Student: This site on the SUKH-3 domain-containing protein from Hymenobacter mixes aromatic rings with charged and polar groups. How does a binder cover the greasy parts without stranding polar groups away from water?

The target sequence is: MPAFPDDVHHSLAEAGWFEGRTVSTAGYQQDTLRRQLTWLPTAAAFLREFGGLHCYFTRQDQSTTRMQFEIQQAAALLDLHRLRTEYEPRVPGRKLSLVGQAYTDPLCLLVDTKGTFYGACEEGIYHIADTVPLALEAIVMDLPFREL

The starting minibinder, 90 residues long, is: MKEKYEKEFLKLKKKKGMNNMYPGDPRKSMIRLLINTDDEEKRELIIKDFEENLREYGVKKGSKIYVLLQEFKDTKDIEKLKEILKILES

This is the structural model for those sequences.
């Protein structure tokens, strides 16, 4: 199976992604733990390939937007109390790690212990996809998410 | 808040410098994107994200990077972006 559709591949490659990309996650881990956020192996695996990327693309309404995986920037928007009391109780395993953000409103991107991607904004949490390729596709192509 | 992790974070930040603390530093990628796009909506969004990243990396507003960025905004002179990139790569 191809890793990504052409539009998704283009956005990632433009941002600096390439197949087999590997970056250190030590800084991401220390920043996460400093903020008292959970650091899951699934987040480490994702950020090892995609960490630090800022990807720009067009939504279905023709507006330009982004997804990004520099978690210190995304962490400023994540309310720890809401994470613990609103988001985590609604997902299997009840543990979530921050991996980035998407769009301009913005949506925090979270992964659980099995690598499933969720998006969270204020009181809402949404299932995006169960794998990295499907999650990035759903985000870039502006596909519907399932509200939990 | 765990003070132990705060100390480790500050130590890592000092040891590696801001540009090297997070491999895949997005500031270089953002400037390269700005150089290579003429889409104004995309440019505006990238500039907004870049300025937020400068703030997060502790770059002071009077710095050469901010001066060059403002000159680019005013003149659209790509050479100003190339100068920023040289600073980020040094």
């Amino acid at each position: 199976m191809p890793a990504f559709p052409d539009d998704v591949h283009h956005s990632l490659a433009e941002a600096g992604w390439f197949e087999g990309r590997t970056v250190s996650t030590a800084g991401y881990q220390q920043d996460t733990l400093r903020r008292q956020l959970t650091w899951l192996p699934t987040a480490a695996a994702f950020l090892r390939e995609f960490g630090g990327l800022h990807c720009y693309f067009t939504r279905q309404d023709q507006s330009t937007t982004r997804m990004q995986f520099e978690i210190q920037q995304a962490a400023a928007l994540l309310d720890l109390h809401r994470l613990r009391t609103e988001y985590e109780p609604r997902v299997p395993g009840r543990k979530l790690s921050l991996v980035g953000q998407a769009y301009t409103d913005p949506l925090c991107l979270l992964v659980d212990t099995k690598g499933t991607f969720y998006g969270a904004c204020e009181e809402g949490i949404y299932h995006i996809a169960d794998t990295v390729p499907l999650a990035l596709e759903a985000i870039v192509m502006d596909l519907p998410f399932r509200e939990l | 808040m765990k003070e132990k992790y705060e100390k480790e974070f500050l130590k890592l930040k000092k040891k590696k410098g801001m540009n090297n603390m997070y491999p895949g530093d997005p500031r270089k990628s953002m400037i390269r994107l700005l150089i290579n796009t003429d889409d104004e909506e995309k440019r505006e969004l990238i500039i907004k994200d870049f300025e937020e990243n400068l703030r997060e990396y502790g770059v002071k507003k009077g710095s050469k990077i901010y001066v060059l960025l403002q000159e680019f905004k005013d003149t659209k002179d790509i050479e100003k972006l190339k100068e920023i990139l040289k600073i980020l790569e040094s």

Tutor: We can explore that by comparing each candidate with the reference, the best design so far. All structures and effects here come from computer predictions of the interface, not from measurements.

Student: Take the binder swap proline 26 to leucine. This proline, in helix 2, rests against the target's His54 and Glu70.

Tutor: That is expected to hurt, so the starting design remains the reference. The candidate has no reliable placement on the target. Leucine may be too bulky for this spot.

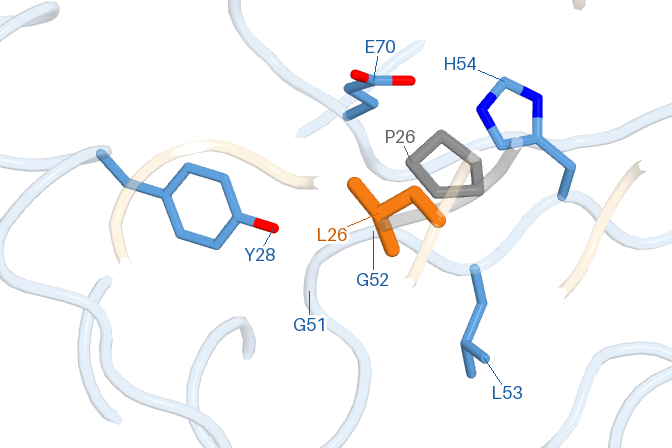
Proline 26 to leucine near target His54 and Glu70, with the old side chain gray, the new one orange and target residues blue. These views use one predicted model apiece and draw its polar contacts as dashes; only those that persist from model to model count as bonds in the text.

Student: What about lysine 2 to arginine, leucine 45 to isoleucine and isoleucine 46 to valine? Lys2 grazes target Gln36. In helix 3, Leu45 and Ile46 both meet target Tyr56, and Leu45 also covers Thr64, Thr65 and Arg66.

Tutor: Computed binding goes down, and the swaps are dropped. The new contacts are uncertain. Reshaping the patch over target Tyr56 could be responsible, but no swap can be singled out.

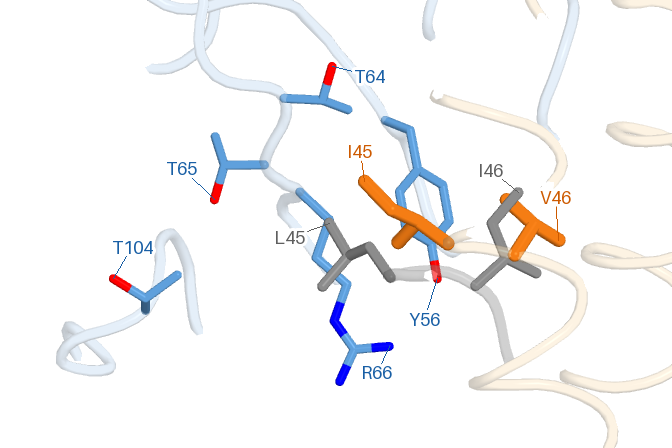
Leucine 45 to isoleucine and isoleucine 46 to valine, with target Tyr56, Thr64 and Arg66.

Student: And leucine 45 to methionine alone, on that same patch?

Tutor: The predicted effect is negative, so leucine stays. No dependable pose emerges. Perhaps the longer, flexible methionine fits beside target Tyr56 less snugly than branched leucine.

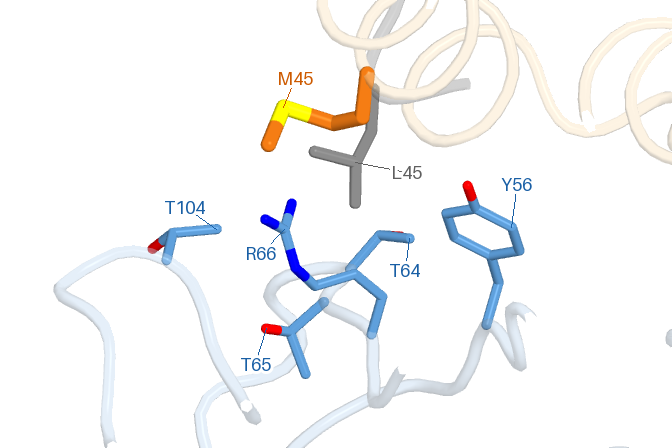
Leucine 45 to methionine, overlaid on the earlier pose beside target Tyr56 and Thr65.

Student: Next come methionine 1 to isoleucine, serine 29 to tyrosine and glutamate 56 to arginine. Met1 has no lasting partner, Ser29 in helix 2 hydrogen-bonds to the backbone of target Ala15, and Glu56 in helix 3 brushes target Gln72.

Tutor: The set is predicted to diminish binding and is left behind. Its placement is unresolved, though a large ring replacing a small serine so near the target's backbone could cause crowding.

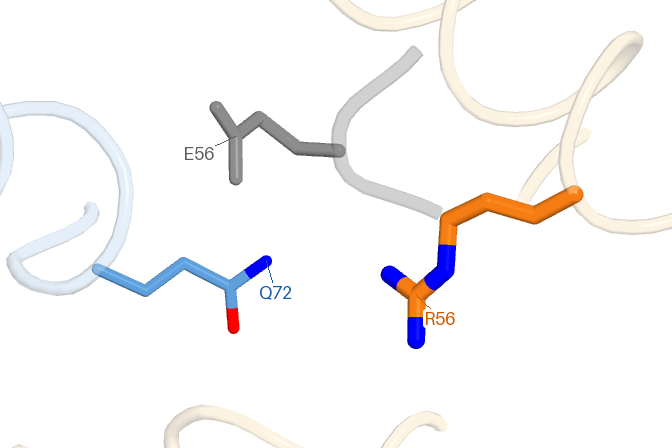
Glutamate 56 to arginine, overlaid on the earlier pose beside target Gln72.

Student: How about glutamate 6 to methionine, methionine 21 to arginine and glutamate 41 to aspartate? Glu6 lies against target Arg34, and loop residue Met21 skims target Gly27. Glu41 in helix 3 contacts target Ser63 and Thr64, hydrogen-bonding to the latter's backbone.

Tutor: Together they are expected to hurt, and the reference stands. Aspartate might be too short for that hydrogen bond, but there is no trustworthy pose to check.

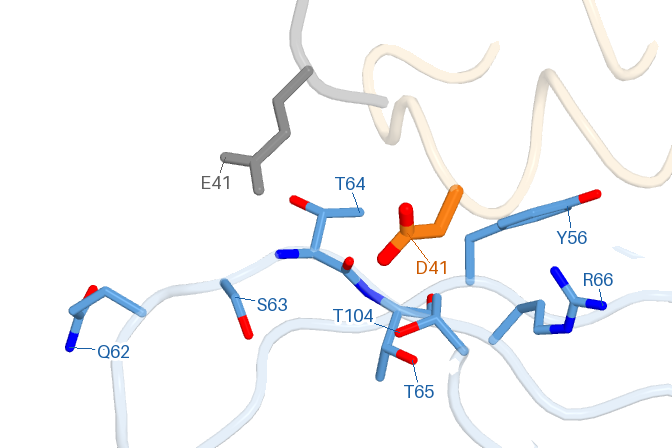
Glutamate 41 to aspartate, overlaid on the earlier pose near target Ser63 and Thr64.

Student: Consider phenylalanine 9 to tyrosine, leucine 12 to valine and lysine 42 to methionine. In helix 1, Phe9 meets target Gln30, Asp31 and Arg34, while Leu12 just reaches target Ala26, Gly27 and Gln30. Lys42 in helix 3 forms a salt bridge with target Glu14 and touches Thr64.

Tutor: Computed binding goes down, so none is kept. The arrangement is unclear. Neutral methionine cannot form the salt bridge, which is one plausible cost.

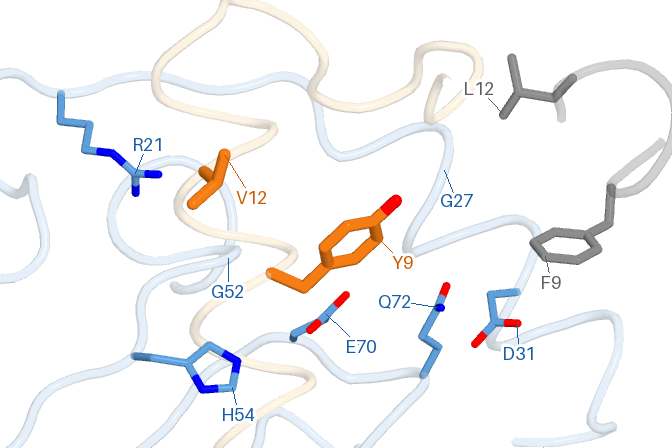
Phenylalanine 9 to tyrosine and leucine 12 to valine, overlaid on the earlier pose with target Gly27 and Asp31.

Student: What of glutamate 6 to leucine, leucine 12 to lysine and glutamate 52 to isoleucine? The first two face the target's Arg34 and Gln30, and Glu52 in helix 3 lightly touches target Gln73.

Tutor: Predicted binding is about level, so the reference is unchanged. The binder shifts and Ile52 settles against target Gln73, but Leu6 and Lys12 have no steady partners, and the binder's Tyr22 and Pro23 lose some packing. Gains and losses may cancel.

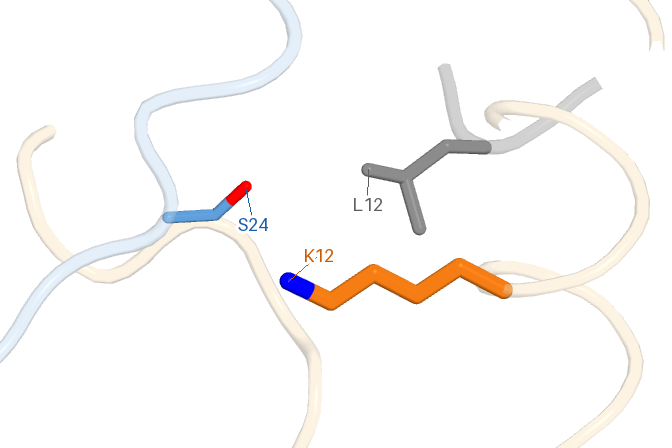
Leucine 12 to lysine near target Ser24, with the old binder overlaid on the new pose.

Student: And tyrosine 22 to phenylalanine? This loop residue lies against target Gly27, Tyr28 and Gln72, with a hydrogen bond to Gln72.

Tutor: Computed binding goes up sharply, and this becomes the reference. Phe22 keeps those neighbors and adds target Asp31, although the hydrogen bond goes, as does the one from binder Ser29 to target Ala15. Binder Glu56 also ends up near the like-charged target Glu70. Possibly burying the hydroxyl costs more than its bond repays.

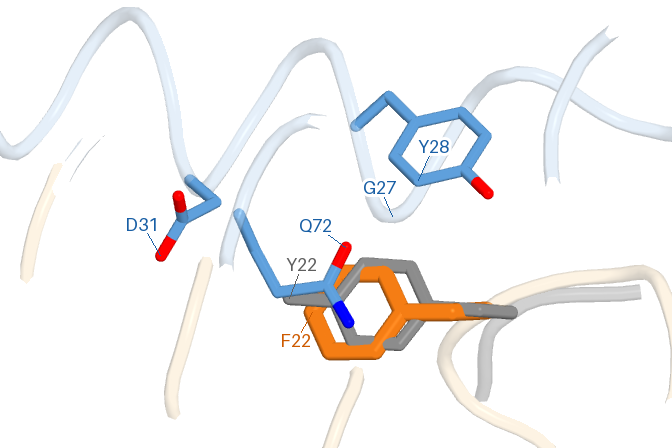
Tyrosine 22 to phenylalanine among target Gly27, Tyr28, Asp31 and Gln72.

Student: From there, what about phenylalanine 22 to tryptophan in that niche, with glutamate 41 to leucine by target Ser63 and Thr64?

Tutor: The predicted effect is strongly negative, and both are discarded. No clear pose forms. Tryptophan may overfill the niche, and leucine's side chain cannot hydrogen-bond to the target's backbone; either could matter.

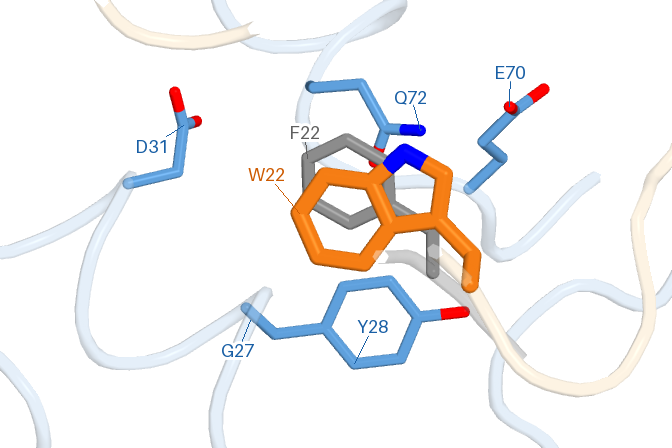
Phenylalanine 22 to tryptophan, with target Tyr28, Asp31 and Gln72.

Student: Take glutamate 6 to leucine, lysine 16 to asparagine and isoleucine 46 to methionine. Glu6 now has a salt bridge to target Arg34, Lys16 grazes target Ser24, and Ile46 leans on target Tyr56.

Tutor: This is expected to hurt badly, so the reference holds. The contacts cannot be read reliably. Leu6 also appears in the earlier neutral candidate, which casts some suspicion on Met46 without isolating it.

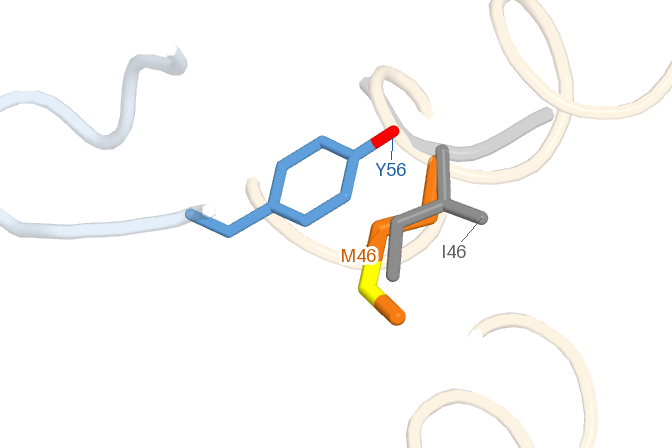
Isoleucine 46 to methionine beside target Tyr56.

Student: What if helix 1 gets glutamate 6 to tryptophan and phenylalanine 9 to leucine? Both old residues engage target Arg34, and Phe9 also meets Gln30 and Asp31.

Tutor: Computed binding falls steeply, and neither is adopted. The binder finds no convincing position. Losing a salt bridge and a flat ring together may loosen this edge.

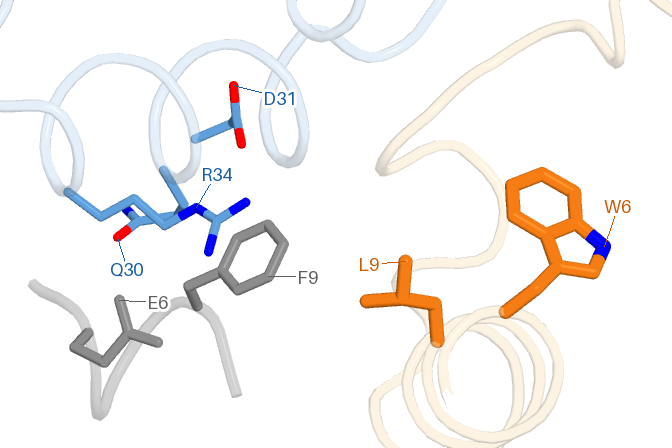
Glutamate 6 to tryptophan and phenylalanine 9 to leucine, overlaid on the earlier pose by target Gln30, Asp31 and Arg34.

Student: How do aspartate 25 to asparagine and proline 26 to glycine fare? Loop residue Asp25 has no steady partner, and Pro26 still rests on target His54 and Glu70.

Tutor: They are predicted to boost binding, and both enter the reference. Each skims target Gly52, and Gly26 only brushes His54 and Glu70. Elsewhere, binder Asn53 and Tyr57 gain hydrogen bonds to target Gln73 and Gln72 respectively, Met21 closes onto target Gly27, and the like-charge pairing at Glu56 disappears. Less bulk or less negative charge may let the binder seat better.

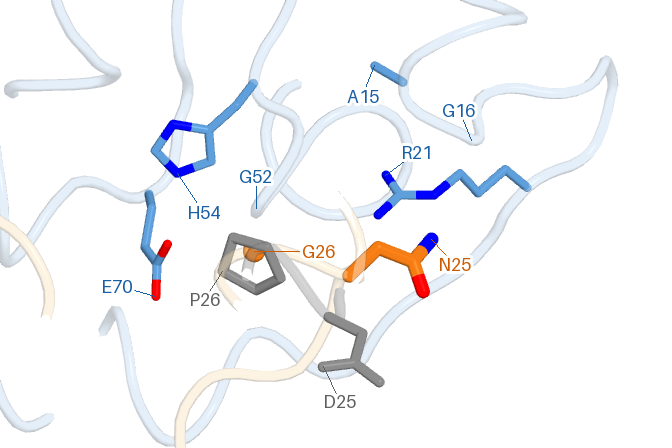
Aspartate 25 to asparagine and proline 26 to glycine near target Gly52, His54 and Glu70.

Student: And leucine 45 to glutamate, where leucine covers target Tyr56 and Thr64 through Arg66?

Tutor: Computed binding goes far down, so leucine is retained. The pose is uncertain, but partly burying a charge probably costs more than nearby target Arg66 can offset.

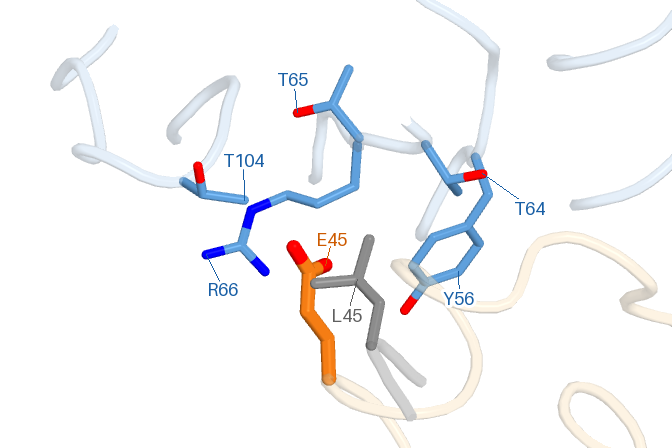
Leucine 45 to glutamate, overlaid on the earlier pose with target Tyr56 and Arg66.

Student: What about lysine 2 to tryptophan and glutamate 52 to arginine? The old residues now press against target Gln36 and Gln73, respectively.

Tutor: The pair is expected to hurt greatly and is set aside. With no reliable placement, the contacts offer no explanation.

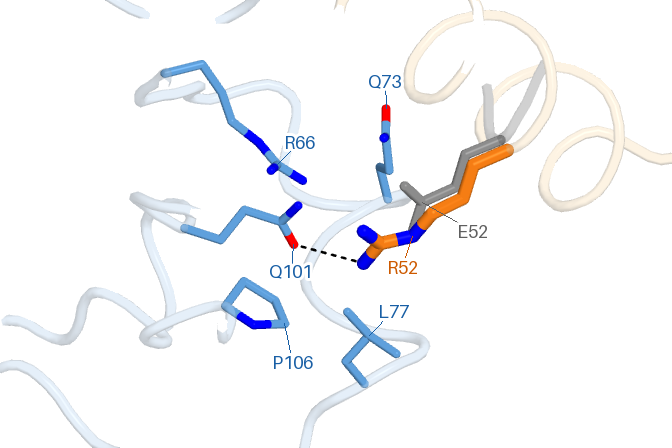
Glutamate 52 to arginine, with target Arg66 and Gln73.

Student: Consider leucine 12 to isoleucine and tyrosine 57 to methionine. Leu12 sits against target Gln30, while Tyr57 in helix 3 hydrogen-bonds to target Glu70 and Gln72.

Tutor: The predicted effect is negative, leaving the reference in place. Ile12 keeps its contact and binder Glu8 joins it, but Met57 merely grazes target Gln72, and Met21 loses its packing against target Gly27. The missing tyrosine hydrogen bonds seem the likelier cause.

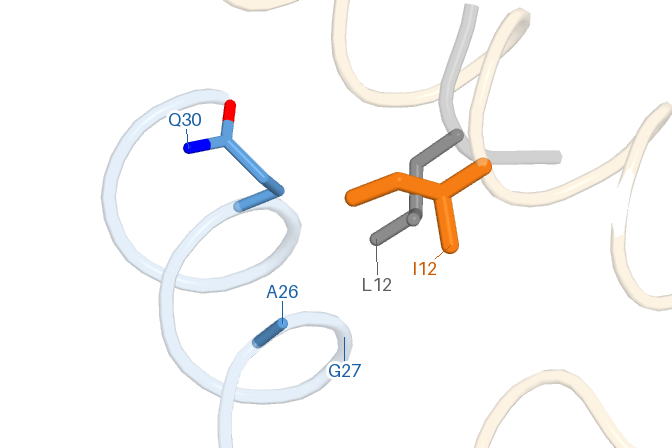
Leucine 12 to isoleucine beside target Ala26, Gly27 and Gln30.

Student: Then asparagine 19 to glutamate, leucine 33 to valine and leucine 45 to glutamate? Loop residue Asn19 has no regular contact, Leu33 in helix 2 meets target Glu14 and Tyr56, and Leu45 shares that tyrosine.

Tutor: They are predicted to diminish binding severely, and none carries forward. No pose is dependable. Glu45 does similar damage alone, so this says little about the other two.

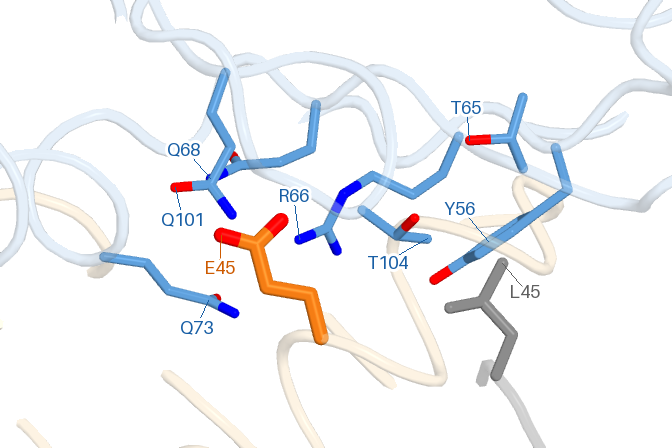
Leucine 45 to glutamate, overlaid on the earlier pose near target Tyr56, Thr65 and Arg66.

Student: What does isoleucine 46 to valine do alone, given isoleucine's contact with target Tyr56?

Tutor: Computed binding drops a long way, and the reference keeps isoleucine. The placement is unresolved. In these surroundings, removing a methyl group may leave a gap.

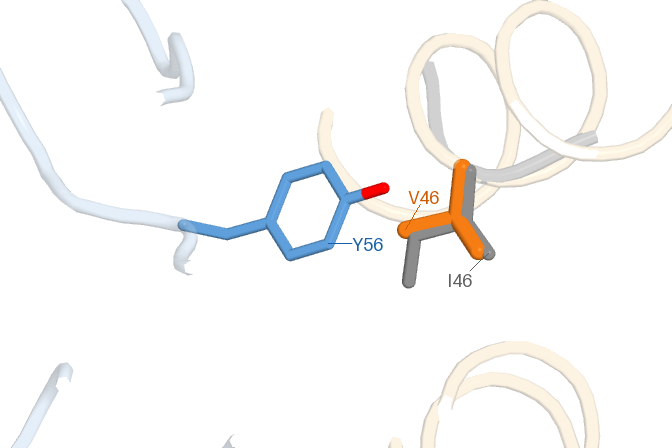
Isoleucine 46 to valine beside target Tyr56.

Student: And lysine 2 to leucine, leucine 33 to valine and isoleucine 46 to valine together? Lys2 touches target Gln36, and the other two meet target Tyr56, with Leu33 also on Glu14.

Tutor: This combination is expected to help and becomes the reference. The binder shifts. Both valines contact target Tyr56, and Val33 meets target Glu14 and Ala15. Binder Ser29 gains packing against target Leu53 and a hydrogen bond to His54's backbone, while binder Asn36 bonds to the backbone of target Glu14. In helix 1, Leu2 has no steady partner, Tyr5 leaves target Leu33 and Arg34, and Glu6 loses its salt bridge. Since Val46 alone is predicted to hurt, its value seems to depend on its companions, perhaps because two shorter side chains permit a new seating.

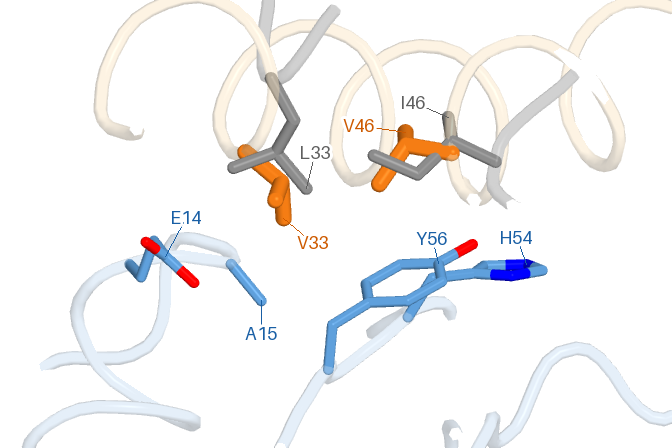
Leucine 33 to valine and isoleucine 46 to valine, with target Glu14, Ala15, His54 and Tyr56.

Student: Which design comes out best overall?

Tutor: That one, with a confidently modelled interface and computed binding far above the start. It carries Leu2, Phe22, Asn25, Gly26, Val33 and Val46.

Its sequence is: MLEKYEKEFLKLKKKKGMNNMFPGNGRKSMIRVLINTDDEEKRELVIKDFEENLREYGVKKGSKIYVLLQEFKDTKDIEKLKEILKILES

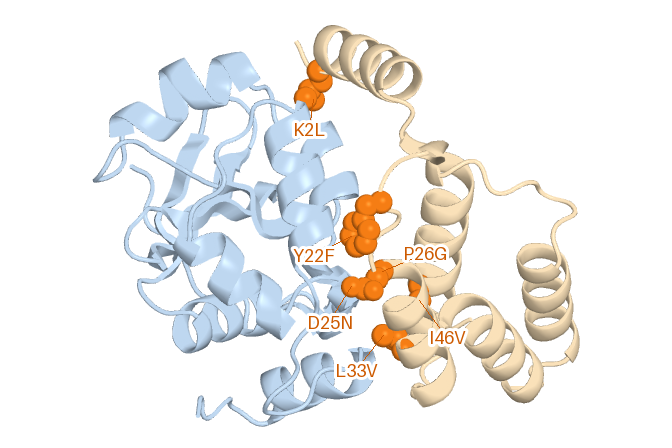
The final complex, with the target pale blue, the binder pale orange and side chains that differ from the start as orange spheres.

Student: So what does this target want from a binder?

Tutor: The predictions favor branched, nonpolar side chains around target Tyr56: leucine at binder position 45, with valines at 33 and 46 as a combination that arrives alongside Leu2. They favor phenylalanine at 22, the clearest single gain, and a small glycine at 26 paired with neutral Asn25. Binder Ser29 and Met30 lie against target His54, with the serine hydrogen-bonding to backbone.

Polar partners ring this center in the model, though none is tested alone. Binder Lys42 pairs with target Glu14, binder Asp49 with target Tyr56 and Arg66, and binder Asn53 and Tyr57 with target Glu70.

The predictions disfavor glutamate or methionine at 45, leucine at 26, and shortening 46 by itself. More tentatively, since those swaps come in groups, they argue against larger rings at 22 and 29 and against stripping the polar groups from 41, 42 and 57.